# Side-chain swaps in a minibinder against lumazine synthase

The site considered here, on bacterial 6,7-dimethyl-8-ribityllumazine synthase, posed a problem of mixed chemistry. Its helices, strands and loops carried a few aliphatic side chains among many polar and charged ones, which are costly to remove from water unless they find new partners.

Target sequence: MSGSIVHEGTLSAAAQRVAIVAARFNDEIVSQLITGALSAHRKAGGKSADVEVVRVPGAFELPVAARRLAFAGQFTAIVALGCVVRGDTPHFDFVAGECARGLMQVALDTGVPVIFGVLTTETFEQAQERASVTRMNKGGESMHAALEMASLLTRW

Starting binder, 82 residues: QEFDFEFFGLTEEELKELEKLYAEFLKKFDLEDLPEDWSDEMKYYFFKAFAQYLKEKREEDPDELYDKAIDFMDRIAERYRQ

Predicted structure:
């Protein structure tokens, strides 16, 4: 008894239902994020029936879809996946910023953890490195964060 | 699920190398085989990721095998999207 109570989540997928909402824009990158997330979910003991994938046109549409999923009351976490590369849009800072703001608002409004797995990079090569399931595997890392938060919040 | 490997013009040696690469890719996922309980959409994403892994290998060591295998993997992935 070290003088404080510590609450921590686990990486177990047991008793967790996770929604993945994923942008189609830059699908060469986003499909790798999805694969990494699905692999991480299975490695954590998850079943395919406990994860659902929803596709949206781009990162700007992620918040509204995440909100609908969060209000459905069936998911213990949401993983938002997308890719915004500065050279792809003249609105890079606006799209990335409003996406992050919207996803944070969904999490605060609903109490459902929403993981920001949206890559926001200067170059396509940076995005590729982050998304690669055999390199940085940011999709897998996002699912790990989702499982940790879901298990923490459903017990606490 | 059956693939027409002869249609893609891979030699026996190229097929063996592709199988080795596939096994290596599965091992990085801590998998021995593609999970049977994955949906067609999940399998689509898996084969797209394997195609990208082959593109990364091609950058390291260019070989005609990778061009053929990438095309083959993209076609397999598209079958799962129908």
């Amino acid at each position: 008894m070290s003088g404080s109570i510590v609450h921590e989540g686990t990486l177990s997928a047991a008793a967790q239902r996770v929604a993945i909402v994923a942008a189609r824009f830059n699908d060469e990158i986003v499909s790798q994020l999805i694969t990494g997330a699905l692999s991480a979910h299975r490695k954590a003991g998850g079943k395919s029936a406990d994860v659902e994938v929803v596709r949206v046109p781009g990162a700007f549409e992620l918040p509204v879809a995440a909100r609908r999923l969060a209000f459905a009351g069936q998911f213990t976490a949401i993983v938002a996946l997308g890719c915004v590369v500065r050279g792809d849009t003249p609105h890079f800072d606006f799209v990335a910023g409003e996406c992050a703001r919207g996803l944070m608002q969904v999490a605060l409004d609903t109490g459902v953890p929403v993981i920001f797995g949206v890559l926001t990079t200067e170059t396509f090569e940076q995005a590729q490195e982050r998304a690669s399931v055999t390199r940085m595997n940011k999709g897998g890392e996002s699912m790990h964060a989702a499982l940790e938060m879901a298990s923490l919040l459903t017990r606490w | 699920q059956e693939f027409d490997f002869e249609f893609f013009g891979l030699t026996e040696e190229e097929l063996k190398e592709l199988e080795k690469l596939y096994a290596e890719f599965l091992k990085k996922f801590d998998l021995e085989d593609l999970p049977e309980d994955w949906s067609d959409e999940m399998k689509y994403y898996f084969f797209k990721a394997f195609a990208q892994y082959l593109k990364e290998k091609r950058e390291e060591d260019p070989d005609e095998l990778y061009d053929k295998a990438i095309d083959f993997m993209d076609r397999i992935a598209e079958r799962y999207r129908q």

All structures and effects on binding were computed, and none was measured in an assay. The starting design could not be placed confidently on the target. Each round made one swap in the best design so far and was compared with it.

## 1. Q52Y

In the presence of Q52Y, predicted binding appeared unaffected, and the swap was not kept. Neither glutamine nor tyrosine at this position in the binder's second helix gave a reliable pose.

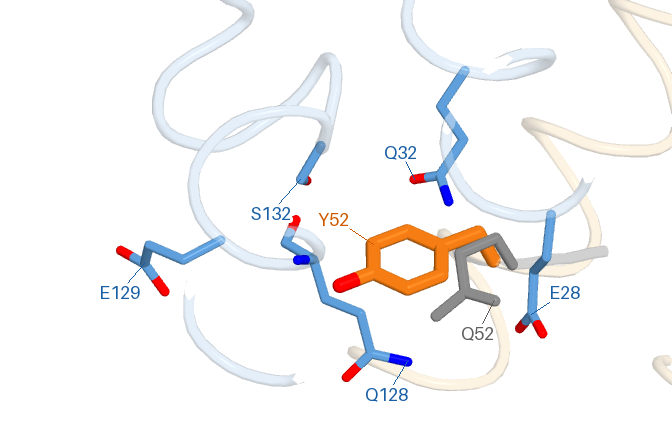
Q52Y near target Glu28, Gln32 and Gln128, with the old side chain gray, the new one orange and target residues blue. Each close-up shows one of several predicted models, with close polar atoms joined by dashes; the description keeps to bonds found in a majority of the models.

## 2. E56A

The predicted verdict on E56A was a loss, so the binder's second helix retained Glu56. Both versions lacked a dependable placement, leaving no contacts to explain the cost of removing the carboxylate.

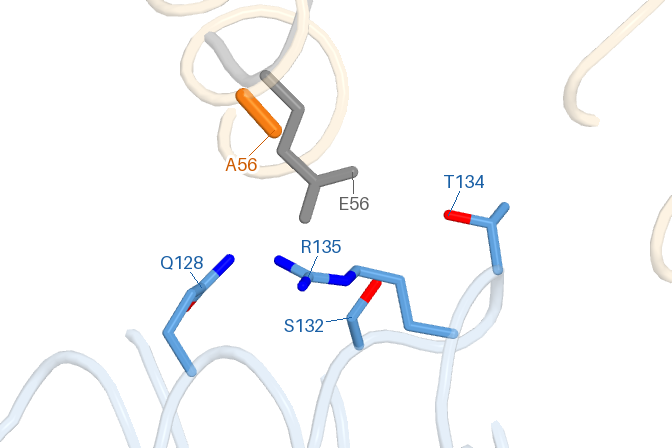
E56A with target Gln128, Ser132, Thr134 and Arg135.

## 3. Q52A

Against the best design so far, Q52A was predicted to be far better, and it was carried forward. The binder now adopted a confident pose, with its Ala52 against target Gln32. A methyl group probably allowed a close approach between helices that glutamine and tyrosine had obstructed.

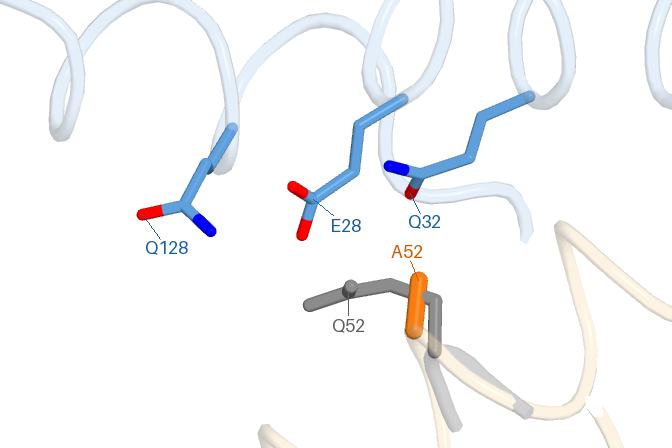
Q52A with target Glu28, Gln32 and Gln128.

## 4. F46Q

The F46Q variant had sharply decreased predicted affinity and was rejected. In the binder's second helix, Phe46 had made a backbone hydrogen bond to target Thr35, which Gln46 only grazed. Binder Phe29 and Ala49 lost packing on target Thr35 and Gln32, respectively, and new polar contacts with target Arg42 and Lys43 did not compensate. The ring may have supported the binder's shape at the interface.

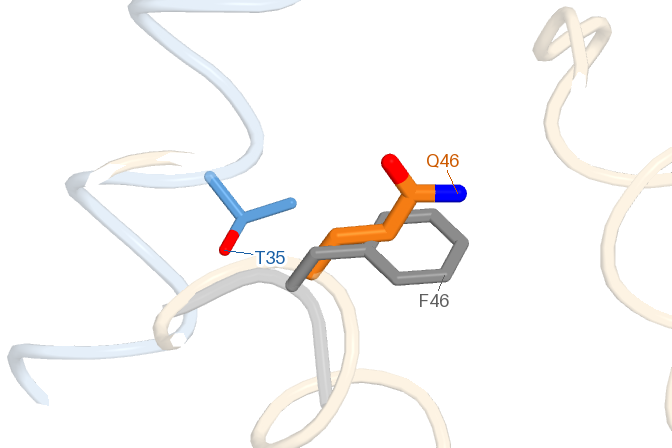
F46Q with target Thr35.

## 5. K27E

With K27E present, modelled binding appeared unchanged, and Lys27 stayed. This position in the binder's first helix had no persistent target contact with either charge.

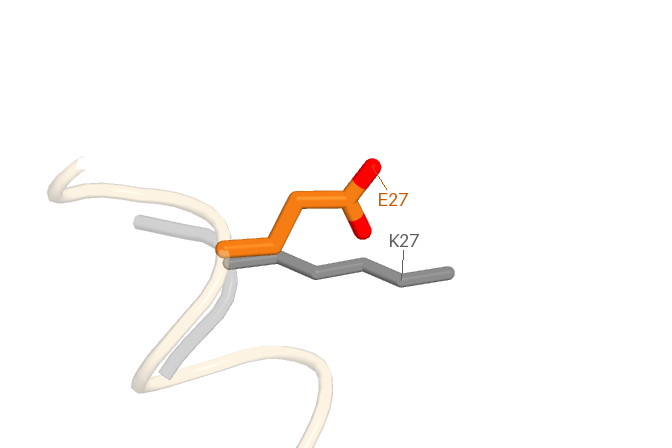
K27E, with no target residue near enough to draw.

## 6. F29Y

For F29Y, the computed verdict was a large loss, and the swap was discarded. Phe29, in the binder's first helix, had rested on target Thr35, Ser39 and Val133, whereas tyrosine left the pose uncertain. The added hydroxyl may have lacked room or a hydrogen-bonding partner.

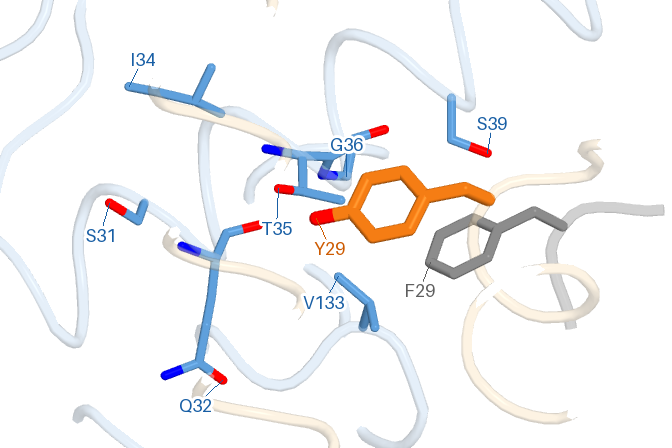
F29Y laid onto the earlier design's pose, with target Thr35, Ser39 and Val133 among the residues drawn.

## 7. E56Y

E56Y compared far worse in predicted binding and was dropped. Binder Glu56 had hydrogen-bonded to target Ser132 and Thr134 and formed a salt bridge with Arg135 in the same loop. With tyrosine, no reliable pose remained. Together with the earlier alanine result, this suggested that the loop favored a carboxylate.

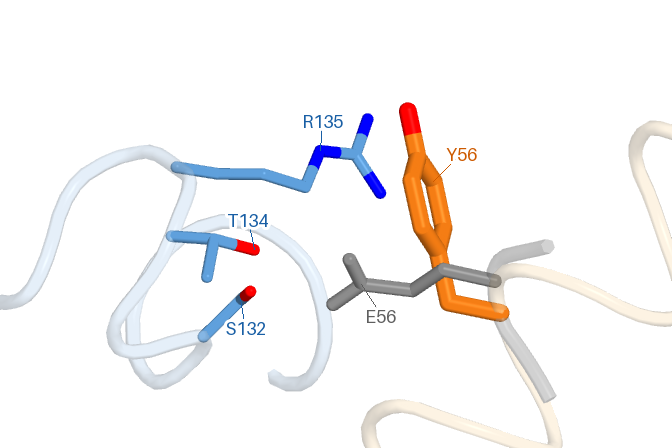
E56Y with target Ser132, Thr134 and Arg135.

## 8. Y45H

The Y45H variant roughly matched the best design so far in predicted affinity and was not adopted. Tyr45, in the binder's second helix, had packed on target Ser31, Ile34, Val53 and Arg55, with a hydrogen bond to Arg55 and a backbone one to Thr35. Histidine kept those bonds and added one to Ser31, but gave up packing on Val53 and Arg55. Binder Glu41 gained a salt bridge with target Arg55, and these changes apparently balanced.

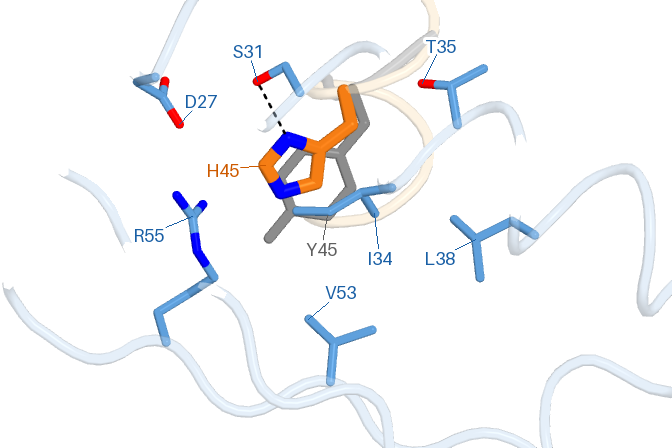
Y45H with target Ser31, Ile34, Thr35, Val53 and Arg55.

## 9. Y45S

In the presence of Y45S, predicted binding appeared enhanced, and the swap was carried forward. Serine preserved the packing on target Ser31 and Ile34 and the backbone bond to Thr35, while relinquishing Val53 and Arg55. Binder Glu41 now packed on target Arg55 and formed a salt bridge with it, and binder Met42 reached target Val51, although some contacts with target Ser48 and Thr134 disappeared.

The salt bridge had also formed with histidine, so it could not alone explain the gain. Removing the ring perhaps let neighboring residues settle against the target's strands.

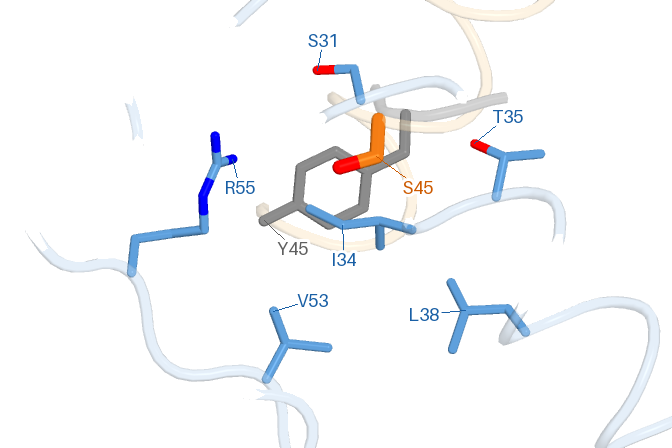
Y45S with target Ser31, Ile34, Thr35, Val53 and Arg55.

## 10. F29L

The predicted verdict on F29L was a gain, and it joined Q52A and Y45S. By this stage binder Phe29 packed only on target Thr35 and Ser39. Leucine kept both, recovered Val133 and added a backbone hydrogen bond to Ser39. Binder Asp37 gained a salt bridge with target Arg42, while binder Lys28 and Leu31 lost contacts with target Lys43 and Arg42, respectively. A branched, nonpolar side chain seemed to fit this patch better than a flat ring.

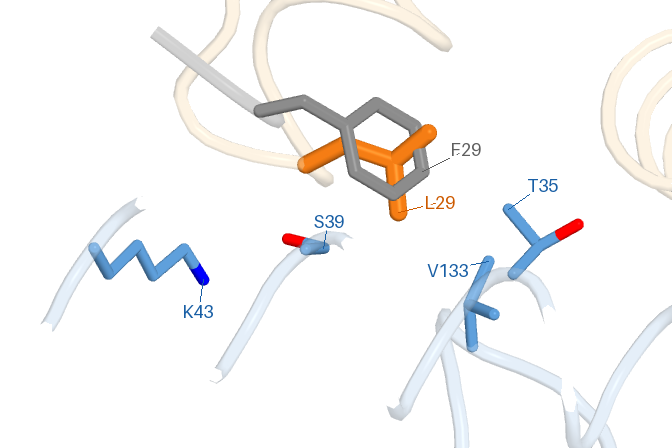
F29L with target Thr35, Ser39, Lys43 and Val133.

## 11. D74E

Relative to the best design so far, D74E was computed to be about equivalent and was set aside. Neither acid at this position in the binder's third helix engaged the target steadily.

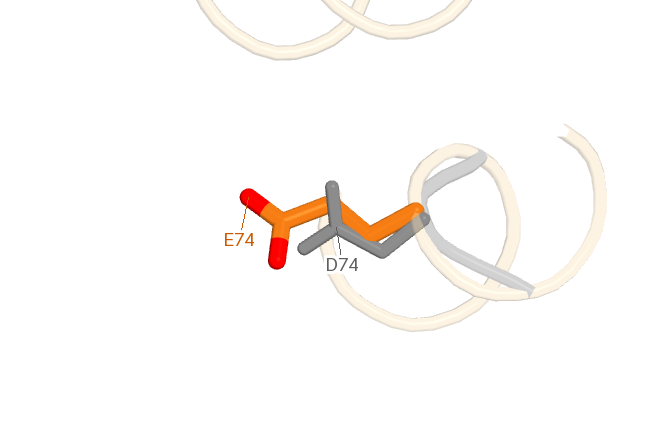
D74E, with no target residue within drawing range.

## 12. A49T

The A49T variant had similar predicted affinity, so Ala49 remained in the binder's second helix. Alanine had packed on target Gln32 and Thr35. Threonine additionally touched Val133 and hydrogen-bonded to Thr35 and the Ser31 backbone, but binder Phe25 lost its packing on target Val133. That loss and the cost of burying a hydroxyl may have offset the new bonds.

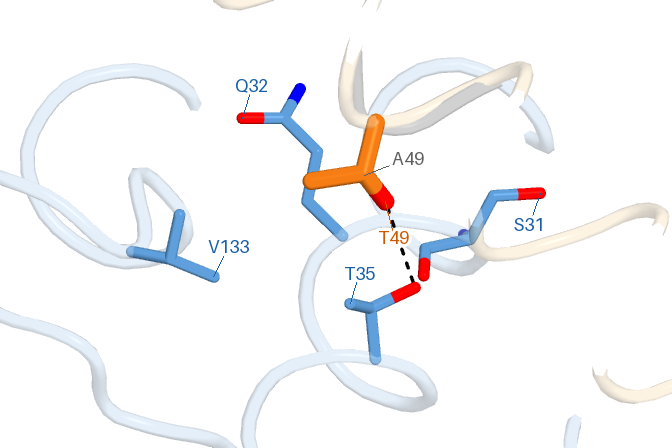
A49T with target Ser31, Gln32, Thr35 and Val133.

## 13. S39T

With S39T in place, predicted binding appeared unaffected, and the swap was not retained. Serine and threonine in this binder loop both merely brushed target Ser48.

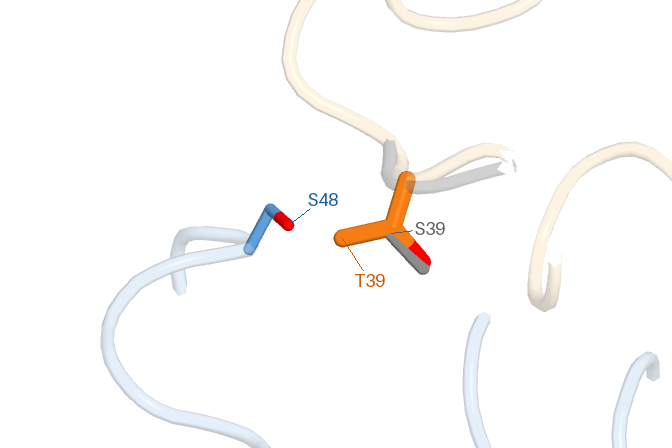
S39T with target Ser48.

## 14. D30G

The computed verdict on D30G was neutral, and Asp30 stayed. This binder loop residue had leaned on target Lys43, which glycine scarcely reached. The contact apparently contributed little, despite the opposite charges.

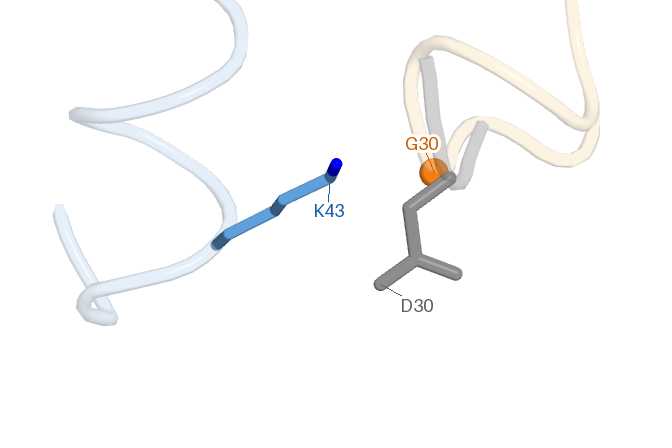
D30G with target Lys43.

## 15. L29R

L29R was predicted to be far worse than the best design so far and was rejected. Binder Leu29 had packed on target Thr35, Ser39 and Val133, but with arginine the binder could not be placed confidently. As with tyrosine, a longer side chain with a polar tip seemed unsuited to this patch.

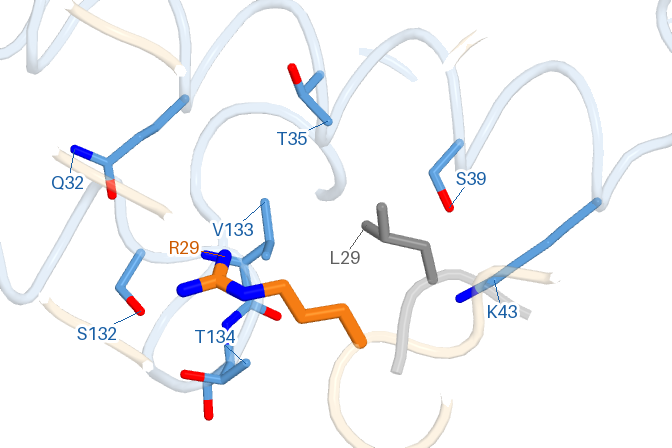
L29R laid onto the earlier design's pose, with target Thr35, Ser39, Lys43 and Val133 among the residues drawn.

## 16. A49N

Predicted affinity fell steeply for the A49N variant, which was discarded. Asparagine packed on target Gln32 and Thr35 as alanine had, while binder Phe25 and Tyr44 lost packing on target Val133 and Asp27, respectively. Unlike threonine, it gained no hydrogen bonds, so its amide may have been buried without compensation.

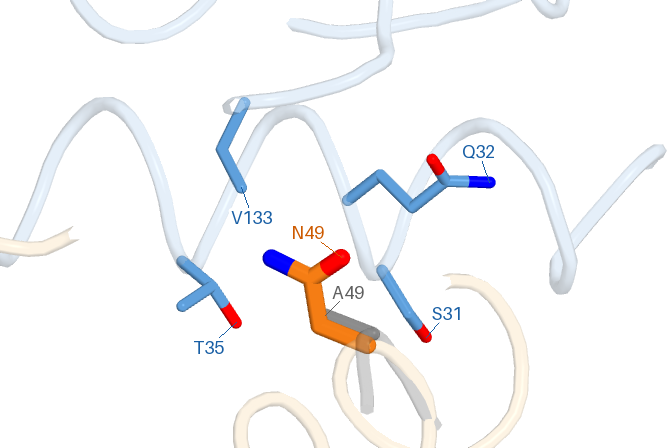
A49N with target Ser31, Gln32, Thr35 and Val133.

## 17. M42R

In the presence of M42R, modelled binding appeared greatly diminished, and methionine was retained. Met42, in the binder's second helix, had covered target Leu38, Val51 and Val53. Arginine kept Leu38 but exchanged the valine packing for hydrogen bonds to the backbones of Ser48 and Val51, and binder Asp37 rearranged against target Ser48. Those bonds probably could not repay the cost of placing a charge on this hydrophobic surface.

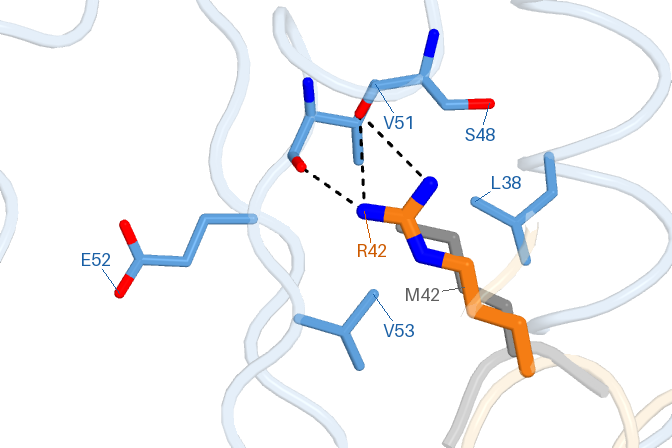
M42R with target Leu38, Ser48, Val51 and Val53.

## 18. K28Y

For K28Y, the predicted verdict was neutral, and Lys28 remained. Both side chains packed from the binder's first helix onto target Thr134, suggesting that this contact required neither a charge nor a ring.

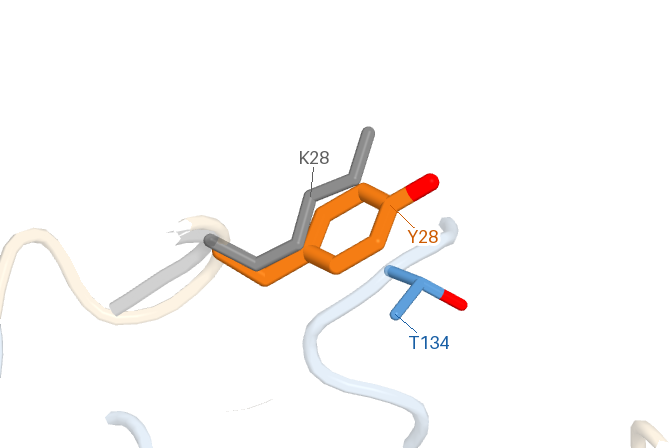
K28Y with target Thr134.

## 19. A52L

Compared with the best design so far, A52L was computed to be far worse and was dropped. Like alanine, leucine packed on target Gln32, and binder Ala49 gained a backbone hydrogen bond to that residue. However, binder Glu56 lost its hydrogen bonds to target Gln128 and Thr134. The extra bulk probably displaced this part of the helix, consistent with the poor fit of glutamine and tyrosine.

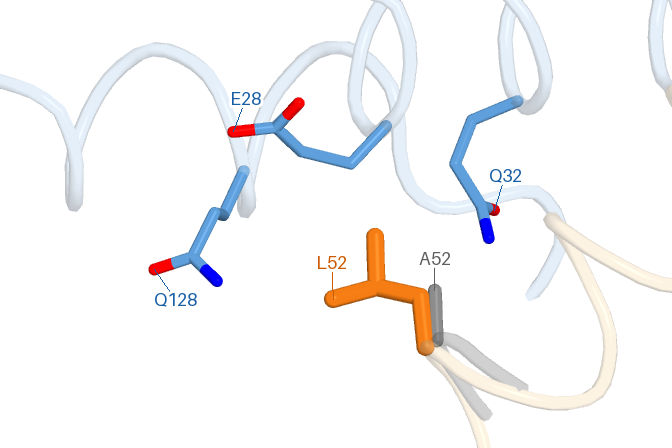
A52L with target Glu28, Gln32 and Gln128.

## What the predictions favored

The best design overall carried Q52A, Y45S and F29L. It had a confidently modelled interface and was predicted to bind far better than the start.

Final sequence: QEFDFEFFGLTEEELKELEKLYAEFLKKLDLEDLPEDWSDEMKYSFFKAFAAYLKEKREEDPDELYDKAIDFMDRIAERYRQ

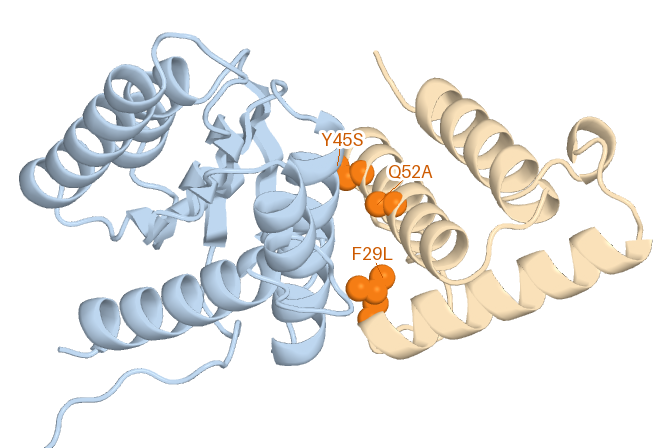
The final complex, with the target pale blue, the binder pale orange and side chains that differ from the start as orange spheres.

The predictions favored small side chains where the binder's second helix met target Ser31, Gln32, Ile34 and Thr35: serine at 45, alanine or threonine at 49, and alanine at 52. They favored nonpolar residues nearby, with binder Leu29 on target Thr35, Ser39 and Val133, binder Met42 on target Leu38, Val51 and Val53, and binder Phe46 left intact.

Among the charged contacts, binder Glu56 against the target's Ser132–Arg135 loop had the clearest support. Binder Asp37, Glu41 and Lys55 paired with target Arg42, Arg55 and Glu28, respectively, but were never varied. Binder positions 27, 28, 30, 39 and 74 tolerated the swaps tried.

The predictions argued against bulk at binder position 52, an amide at 46 or 49, a long polar-tipped side chain at 29, arginine at 42, and removal of the carboxylate at 56.